# Designing a minibinder for the Lactobacillus helveticus XkdX family protein

Target sequence: MTIYEIFVQMWVIDFEIGIFDKNYFQSLVKSGQLKVEDYKKVTGEAYVAPQDQPAQPATAPTTQHAQTQHAQA

Starting binder: SIYTEEEVEQMAEQLKIDLKEFIKYLKKVLKEQDKKPPKDRSFSPETLKKLKRSLELMQEFNKKLQKQKVPEVDILLMNVQIDRMKEYLNKKLQ

Predicted structure:
């Protein structure tokens, strides 16, 4: 039993009631606080890391301010 | 000391059991809400009471974590979690 497992369960509840959205849990994976396999347990979706891999649709004609950087940290 | 590693582990085990039961309950509630028009979807007083109980258990666990030598990031994550749930329940219960 680890404290981490408690966090994962609390995060399941948080997602289900809507306190946090997927962006919050994506940031937890990025920071190493949430394991990739547990992101799916929390959100119901597999984690896709928008890392430096060129997965962005550069061929898309519409590029609205795709830089939604963390304005506040 | 206030709490040993063994005591924190026992509390975590009990909290894990309680959260699992609540998660099963919550999923059933949400499945039933999906059968209603969105306008009629809301958590019942019973569901909000159970959510408040879960928050109380999280707060108690957090107090014990703060008295242990746990990483600061874990305390921050727990505080953020608790604050958000308190805000949610304050709005729903007031």
């Amino acid at each position: 039993m680890t404290i981490y497992e408690i966090f994962v369960q609390m995060w399941v509840i948080d997602f289900e009631i809507g306190i946090f959205d997927k962006n919050y849990f994506q940031s937890l994976v990025k920071s190493g606080q949430l394991k990739v396999e547990d992101y799916k347990k929390v959100t119901g979706e597999a984690y896709v890391a928008p890392q430096d891999q060129p997965a962005q649709p550069a061929t898309a004609p519409t590029t609205q301010h795709a830089q939604t950087q963390h304005a506040q940290a | 000391s206030i709490y040993t590693e063994e005591e924190v582990e026992q509390m975590a085990e009990q909290l894990k059991i309680d959260l699992k039961e609540f998660i099963k309950y919550l999923k059933k509630v949400l499945k039933e809400q999906d059968k209603k028009p969105p306008k009629d979807r809301s958590f019942s007083p019973e569901t909000l009471k159970k959510l408040k109980r879960s928050l109380e258990l999280m707060q108690e666990f957090n107090k014990k974590l703060q008295k242990q030598k746990v990483p600061e990031v874990d305390i921050l994550l727990m505080n953020v979690q608790i604050d958000r749930m308190k805000e949610y329940l304050n709005k729903k219960l007031q």

All structures and binding outcomes here are computed, not measured.

## K20R and V70F

Problem: Does the starting binder benefit from K20R in helix 1 and V70F in a loop?

Solution: The candidate ranks far worse and is dropped. Binder Lys20 and Val70 originally graze target Gln9 and Ile3, respectively, but the mutant cannot be placed reliably. A bulky ring may crowd the loop, though either mutation could be responsible.

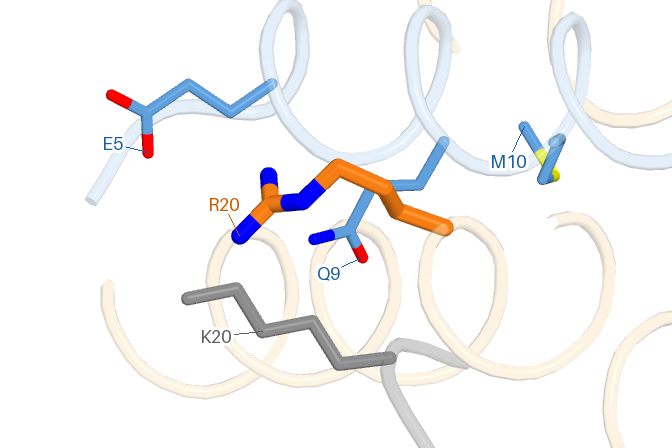
K20R, overlaid on the earlier pose, appears with the old side chain gray, the new one orange, and target Glu5, Gln9 and Met10 blue. Dashes in these pictures mark polar contacts in a single prediction; the discussion ignores those that don't recur across predictions.

## L30E and L77I

Problem: What happens with L30E in helix 1 and L77I in helix 3?

Solution: The ranking hardly moves, so the starting design stays. Binder Glu30 loses leucine's packing against target Glu16, plausibly because the acids repel. Binder Ile77 keeps target Phe7 and Gln33 and adds Trp11, so gains and losses may cancel.

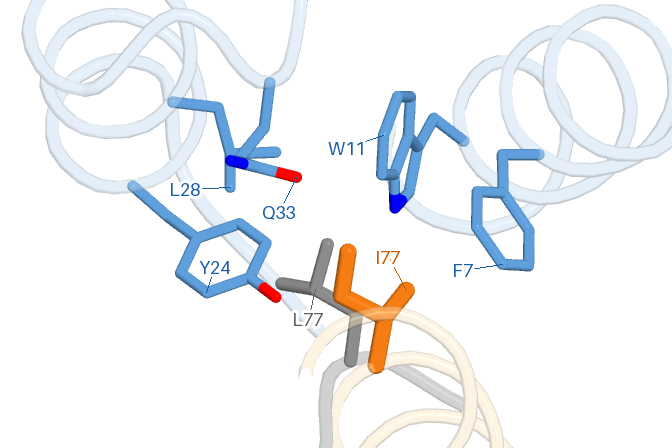
L77I is shown with target Phe7, Trp11 and Gln33.

## K20R and S54I

Problem: How does K20R fare alongside S54I in helix 2?

Solution: This pair ranks better and becomes the best design so far. Binder position 20 still only brushes target Gln9, and neither serine nor isoleucine at 54 makes a lasting target contact. Binder Leu19 gains target Met10, but direct contacts leave the improvement unexplained. With K20R tolerated here, V70F looks the likelier cause of the first result.

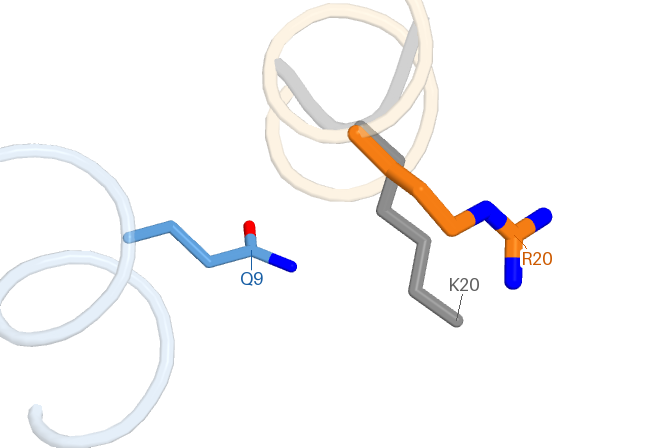
K20R is shown near target Gln9, with the old binder overlaid on the new pose.

## I23L and M78V

Problem: What comes of the hydrophobic swaps I23L in helix 1 and M78V in helix 3?

Solution: The calculation disfavors them, and neither is kept. Binder Ile23 touches target Gln9, Val12 and Ile13, whereas leucine retains only Val12. Shortening binder Met78 preserves target Phe7 but loses Met10. Reduced packing may explain the decline, without showing which loss matters.

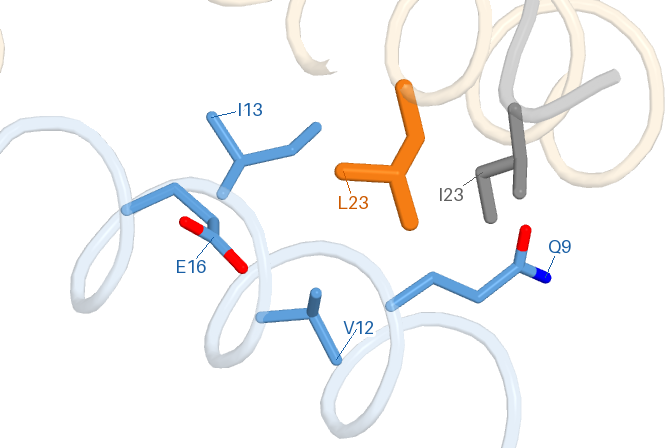
I23L is shown with target Gln9, Val12 and Ile13.

## L19K and L26T

Problem: How does the design respond to L19K and L26T, both in helix 1?

Solution: It ranks far worse, so both leucines stay. Binder Leu19 rests against target Gln9 and Met10, and binder Leu26 against target Ile13 and Ile17. The mutant has no dependable pose, probably because charged and polar groups suit this largely nonpolar surface poorly.

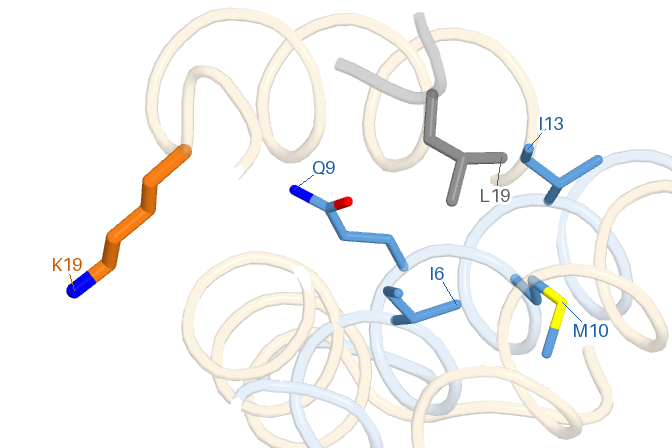
L19K is overlaid on the earlier pose beside target Ile6, Gln9, Met10 and Ile13.

## D74Y and V80K

Problem: Do D74Y and V80K suit helix 3?

Solution: The pair is disfavored and set aside. Binder position 74 trades target Phe7 for Ile3, while binder Lys80 loses valine's contact with target Phe20. Binder Arg84 also loses its hydrogen bond to the target Ile19 backbone, suggesting that helix 3 sits less snugly.

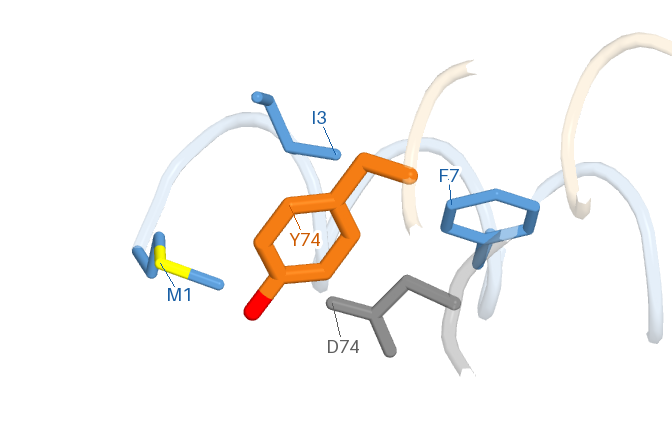
D74Y is shown with target Met1, Ile3 and Phe7.

## V80K and Q81A

Problem: What if V80K comes with the neighboring Q81A instead?

Solution: The result is about level, and neither mutation is adopted. Binder Lys80 now lies against target Phe20 and Tyr24, presumably using its hydrocarbon stem. Binder Ala81 keeps target Met10 but gives up glutamine's hydrogen bond to target Asp14. That bond appears dispensable, or its loss is offset.

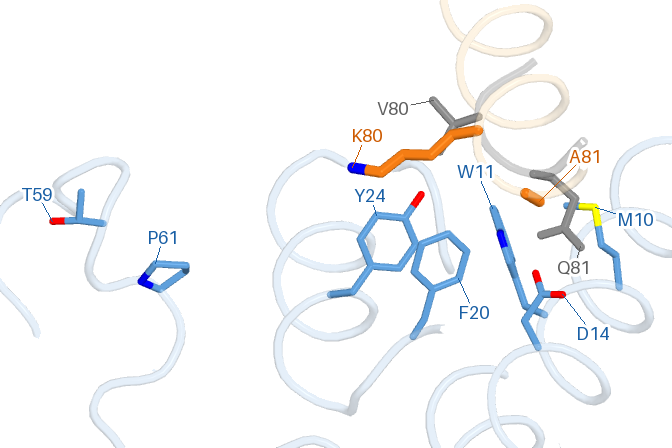
Q81A and V80K are shown with target Met10, Asp14, Phe20 and Tyr24.

## K16E and M78A

Problem: What follows from reversing a helix 1 charge with K16E and trimming helix 3 with M78A?

Solution: The calculation has no clear preference, so the best design so far stands. Binder position 16 loses its salt bridge to target Glu5 but keeps Ile6 and adds Met1. Binder Ala78 retains only target Phe7, while binder Ile54 picks up target Met10, perhaps compensating. Neither the salt bridge nor the binder's methionine seems essential.

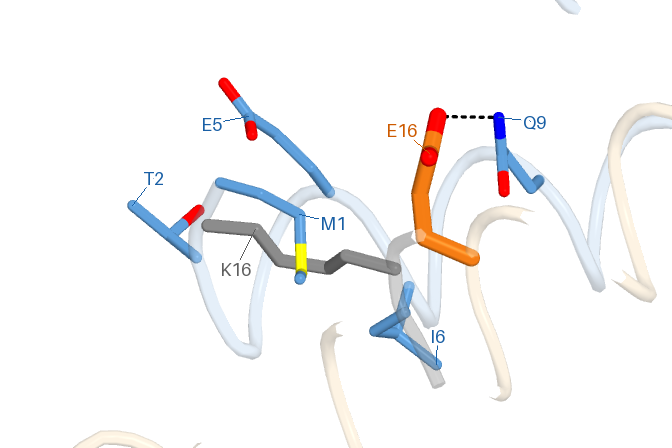
K16E is shown with target Met1, Glu5 and Ile6.

## F61M and M78W

Problem: How do F61M in helix 2 and M78W in helix 3 compare with the best design so far?

Solution: They rank worse and are discarded. Binder Phe61 packs against target Ile6, whereas methionine only skims Ile3 and Ile6. Binder Trp78 keeps target Phe7 and exchanges Met10 for Ile6. The new ring may be a poor substitute for the one removed.

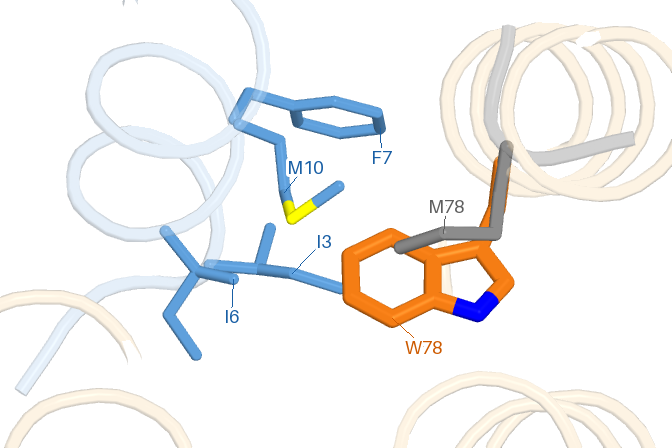
M78W is shown with target Ile6, Phe7 and Met10.

## Q33E and D74F

Problem: What is the effect of Q33E in helix 1 with D74F in helix 3?

Solution: The ranking is essentially unchanged, and neither is carried forward. Binder position 33 has no persistent target contact either way. Binder Phe74 keeps aspartate's contact with target Phe7 and adds Ile3. The ring seems to fit these nonpolar neighbors, yet extra contact need not bring an advantage.

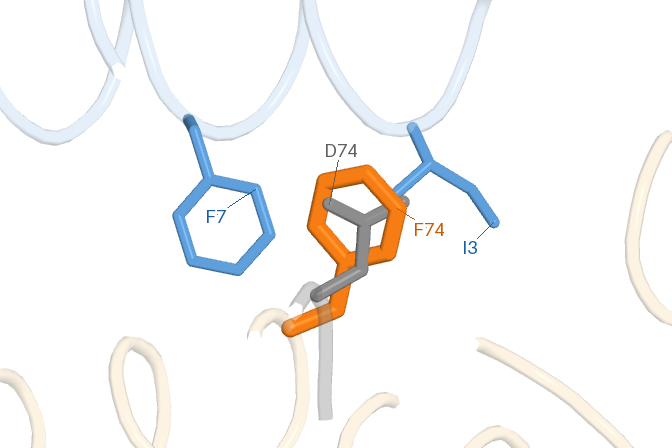
D74F is shown with target Ile3 and Phe7.

## Q81E and K91R

Problem: How does helix 3 take Q81E and K91R?

Solution: The calculation strongly disfavors this candidate, which is dropped. No reliable pose emerges. Binder Lys91 has no stable target contact to lose, but binder Gln81 touches target Met10 and hydrogen-bonds to Asp14. Since alanine is tolerated at 81 alongside V80K, repulsion between acids is a likelier cause than the missing bond.

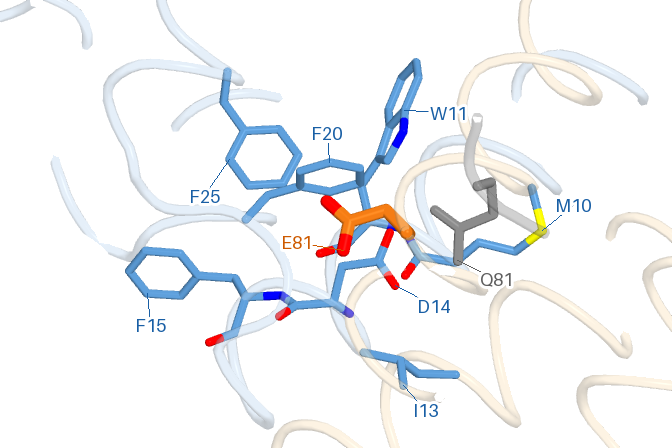
Q81E is overlaid on the earlier pose near target Met10, Trp11 and Asp14.

## L19M and L77Y

Problem: Where do L19M in helix 1 and L77Y in helix 3 leave the design?

Solution: It ranks worse, and the leucines remain. Binder Met19 preserves contact with target Gln9 and Met10. Binder Tyr77 keeps target Phe7, adds Trp11 and hydrogen-bonds to Gln33. However, binder Asp74, Met78 and Gln81 lose their respective links to target Phe7, Met10 and Asp14, so the larger ring may displace its helix.

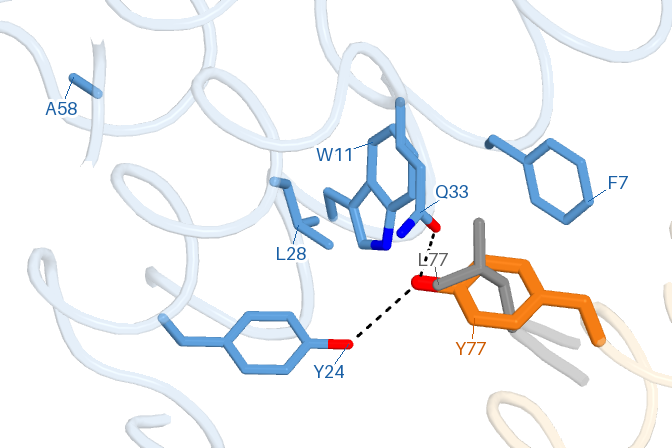
L77Y is shown with target Phe7, Trp11 and Gln33.

## R53H and Q59E

Problem: What do R53H and Q59E do in helix 2?

Solution: The candidate ranks far better and becomes the best design so far. Neither original residue touches the target consistently, but binder His53 now meets target Ile13, while binder Glu59 stays uninvolved.

The pose shifts. Binder Lys50 and Ile54 also reach target Ile13, and Lys50 forms a salt bridge with target Glu16. Helix 1 gives up contacts with target Glu5, Ile6 and Gln9. The predicted gain may come from helix 2 engaging more fully, though neither mutation can be credited alone.

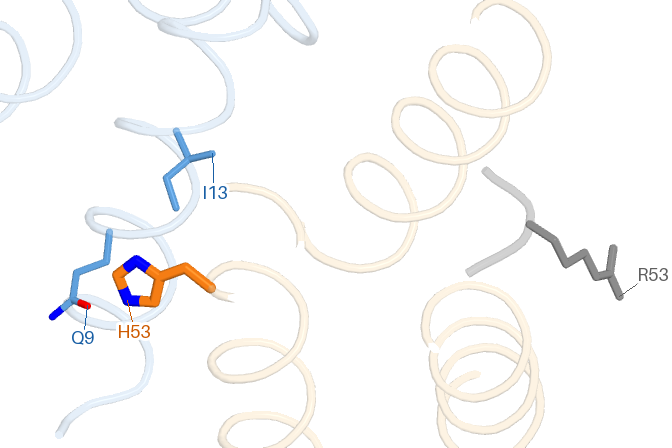
R53H is shown near target Gln9 and Ile13, with the old binder overlaid on the new pose.

## H53K and E60M

Problem: Do H53K and E60M in helix 2 change the ranking?

Solution: Not appreciably, so neither is kept. Binder position 53 still contacts target Ile13, and binder position 60 still contacts target Ile6. These sites may depend more on side-chain carbons than on a particular charge.

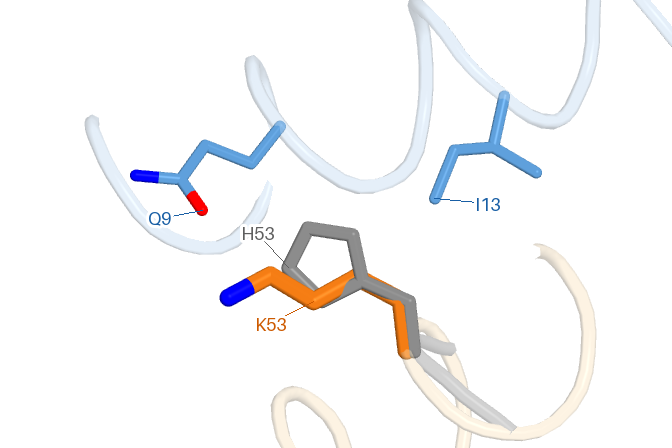
H53K is shown with target Gln9 and Ile13.

## I54M and Y88R

Problem: How does I54M in helix 2 combine with Y88R in helix 3?

Solution: The pair roughly ties with the best design so far and is not adopted. Binder Met54 keeps target Ile13 and extends to Met10. Binder Arg88 retains target Ile19 but loses tyrosine's contact with Ile17, possibly balancing that gain.

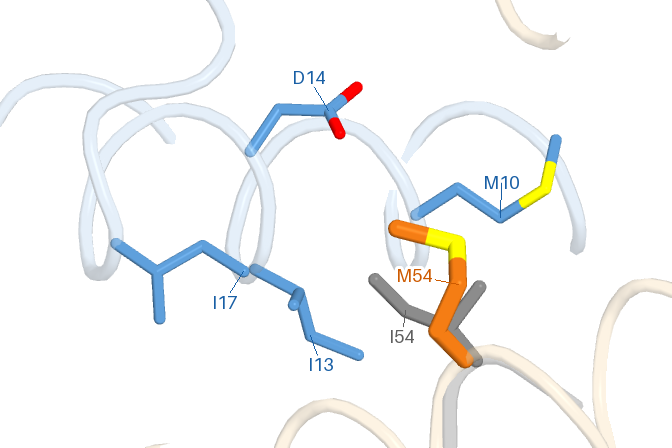
I54M is shown with target Met10 and Ile13.

## L57D and Y88W

Problem: What results from L57D in helix 2 and Y88W in helix 3?

Solution: This candidate is heavily disfavored and left behind. Binder Leu57 nestles against target Ile6, Gln9 and Met10, whereas aspartate holds no lasting contact and the pose changes. Binder Trp88 preserves contact with target Ile17 and Ile19, so the cost of burying a charge at 57 is the likelier explanation.

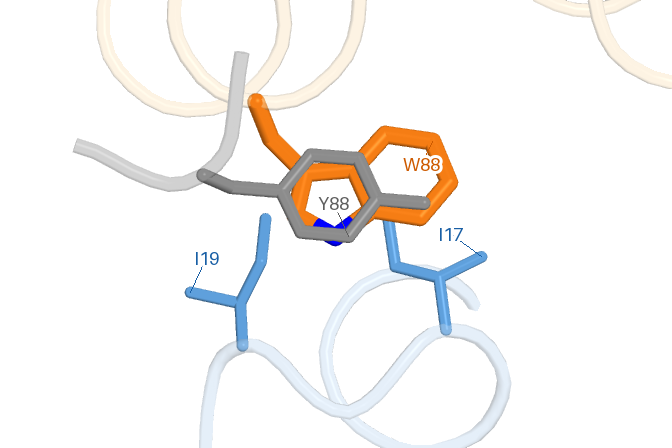
Y88W is shown with target Ile17 and Ile19.

## The final design: K20R, R53H, S54I and Q59E

The best design overall carries these four mutations and ranks far better than the start, with a confidently predicted interface.

Final sequence: SIYTEEEVEQMAEQLKIDLREFIKYLKKVLKEQDKKPPKDRSFSPETLKKLKHILELMEEFNKKLQKQKVPEVDILLMNVQIDRMKEYLNKKLQ

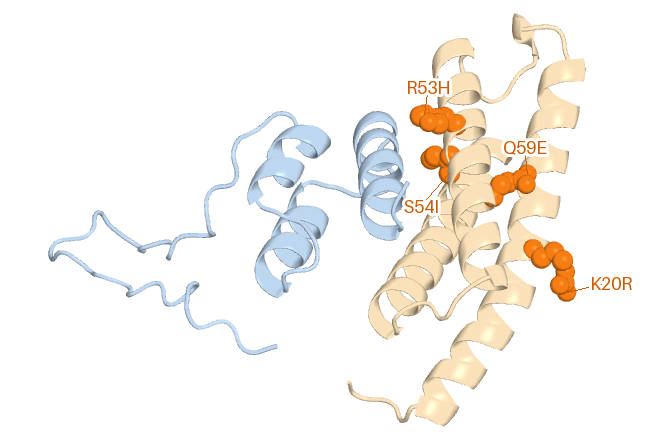
The final complex shows the target in pale blue and the binder in pale orange, with mutated side chains as orange spheres.

## What this target wants

The predictions favor a largely hydrophobic face built from binder helices 2 and 3. On helix 2, they favor nonpolar Leu57 against target Ile6 and Met10, and aromatic Phe61 against target Ile3, Ile6 and Phe7. Histidine or lysine at binder position 53 and isoleucine or methionine at 54 cover target Ile13, while binder Lys50 pairs with target Glu16.

On helix 3, leucine or isoleucine at 77 suits target Phe7 and Trp11, and valine or lysine at 80 can cover target Phe20 and Tyr24. Binder Gln81 and Arg84 supply hydrogen bonds to target Asp14 and the Ile19 backbone, and binder Tyr88 covers target Ile17 and Ile19.

Because mutations come in pairs, individual warnings are inferences. The predictions argue most against acids at binder positions 57 and 81, a bulky ring at 70, and, in the earlier pose, polar replacements at 19 and 26. Candidates with tyrosine at 74 or 77, or tryptophan at 78, also rank worse.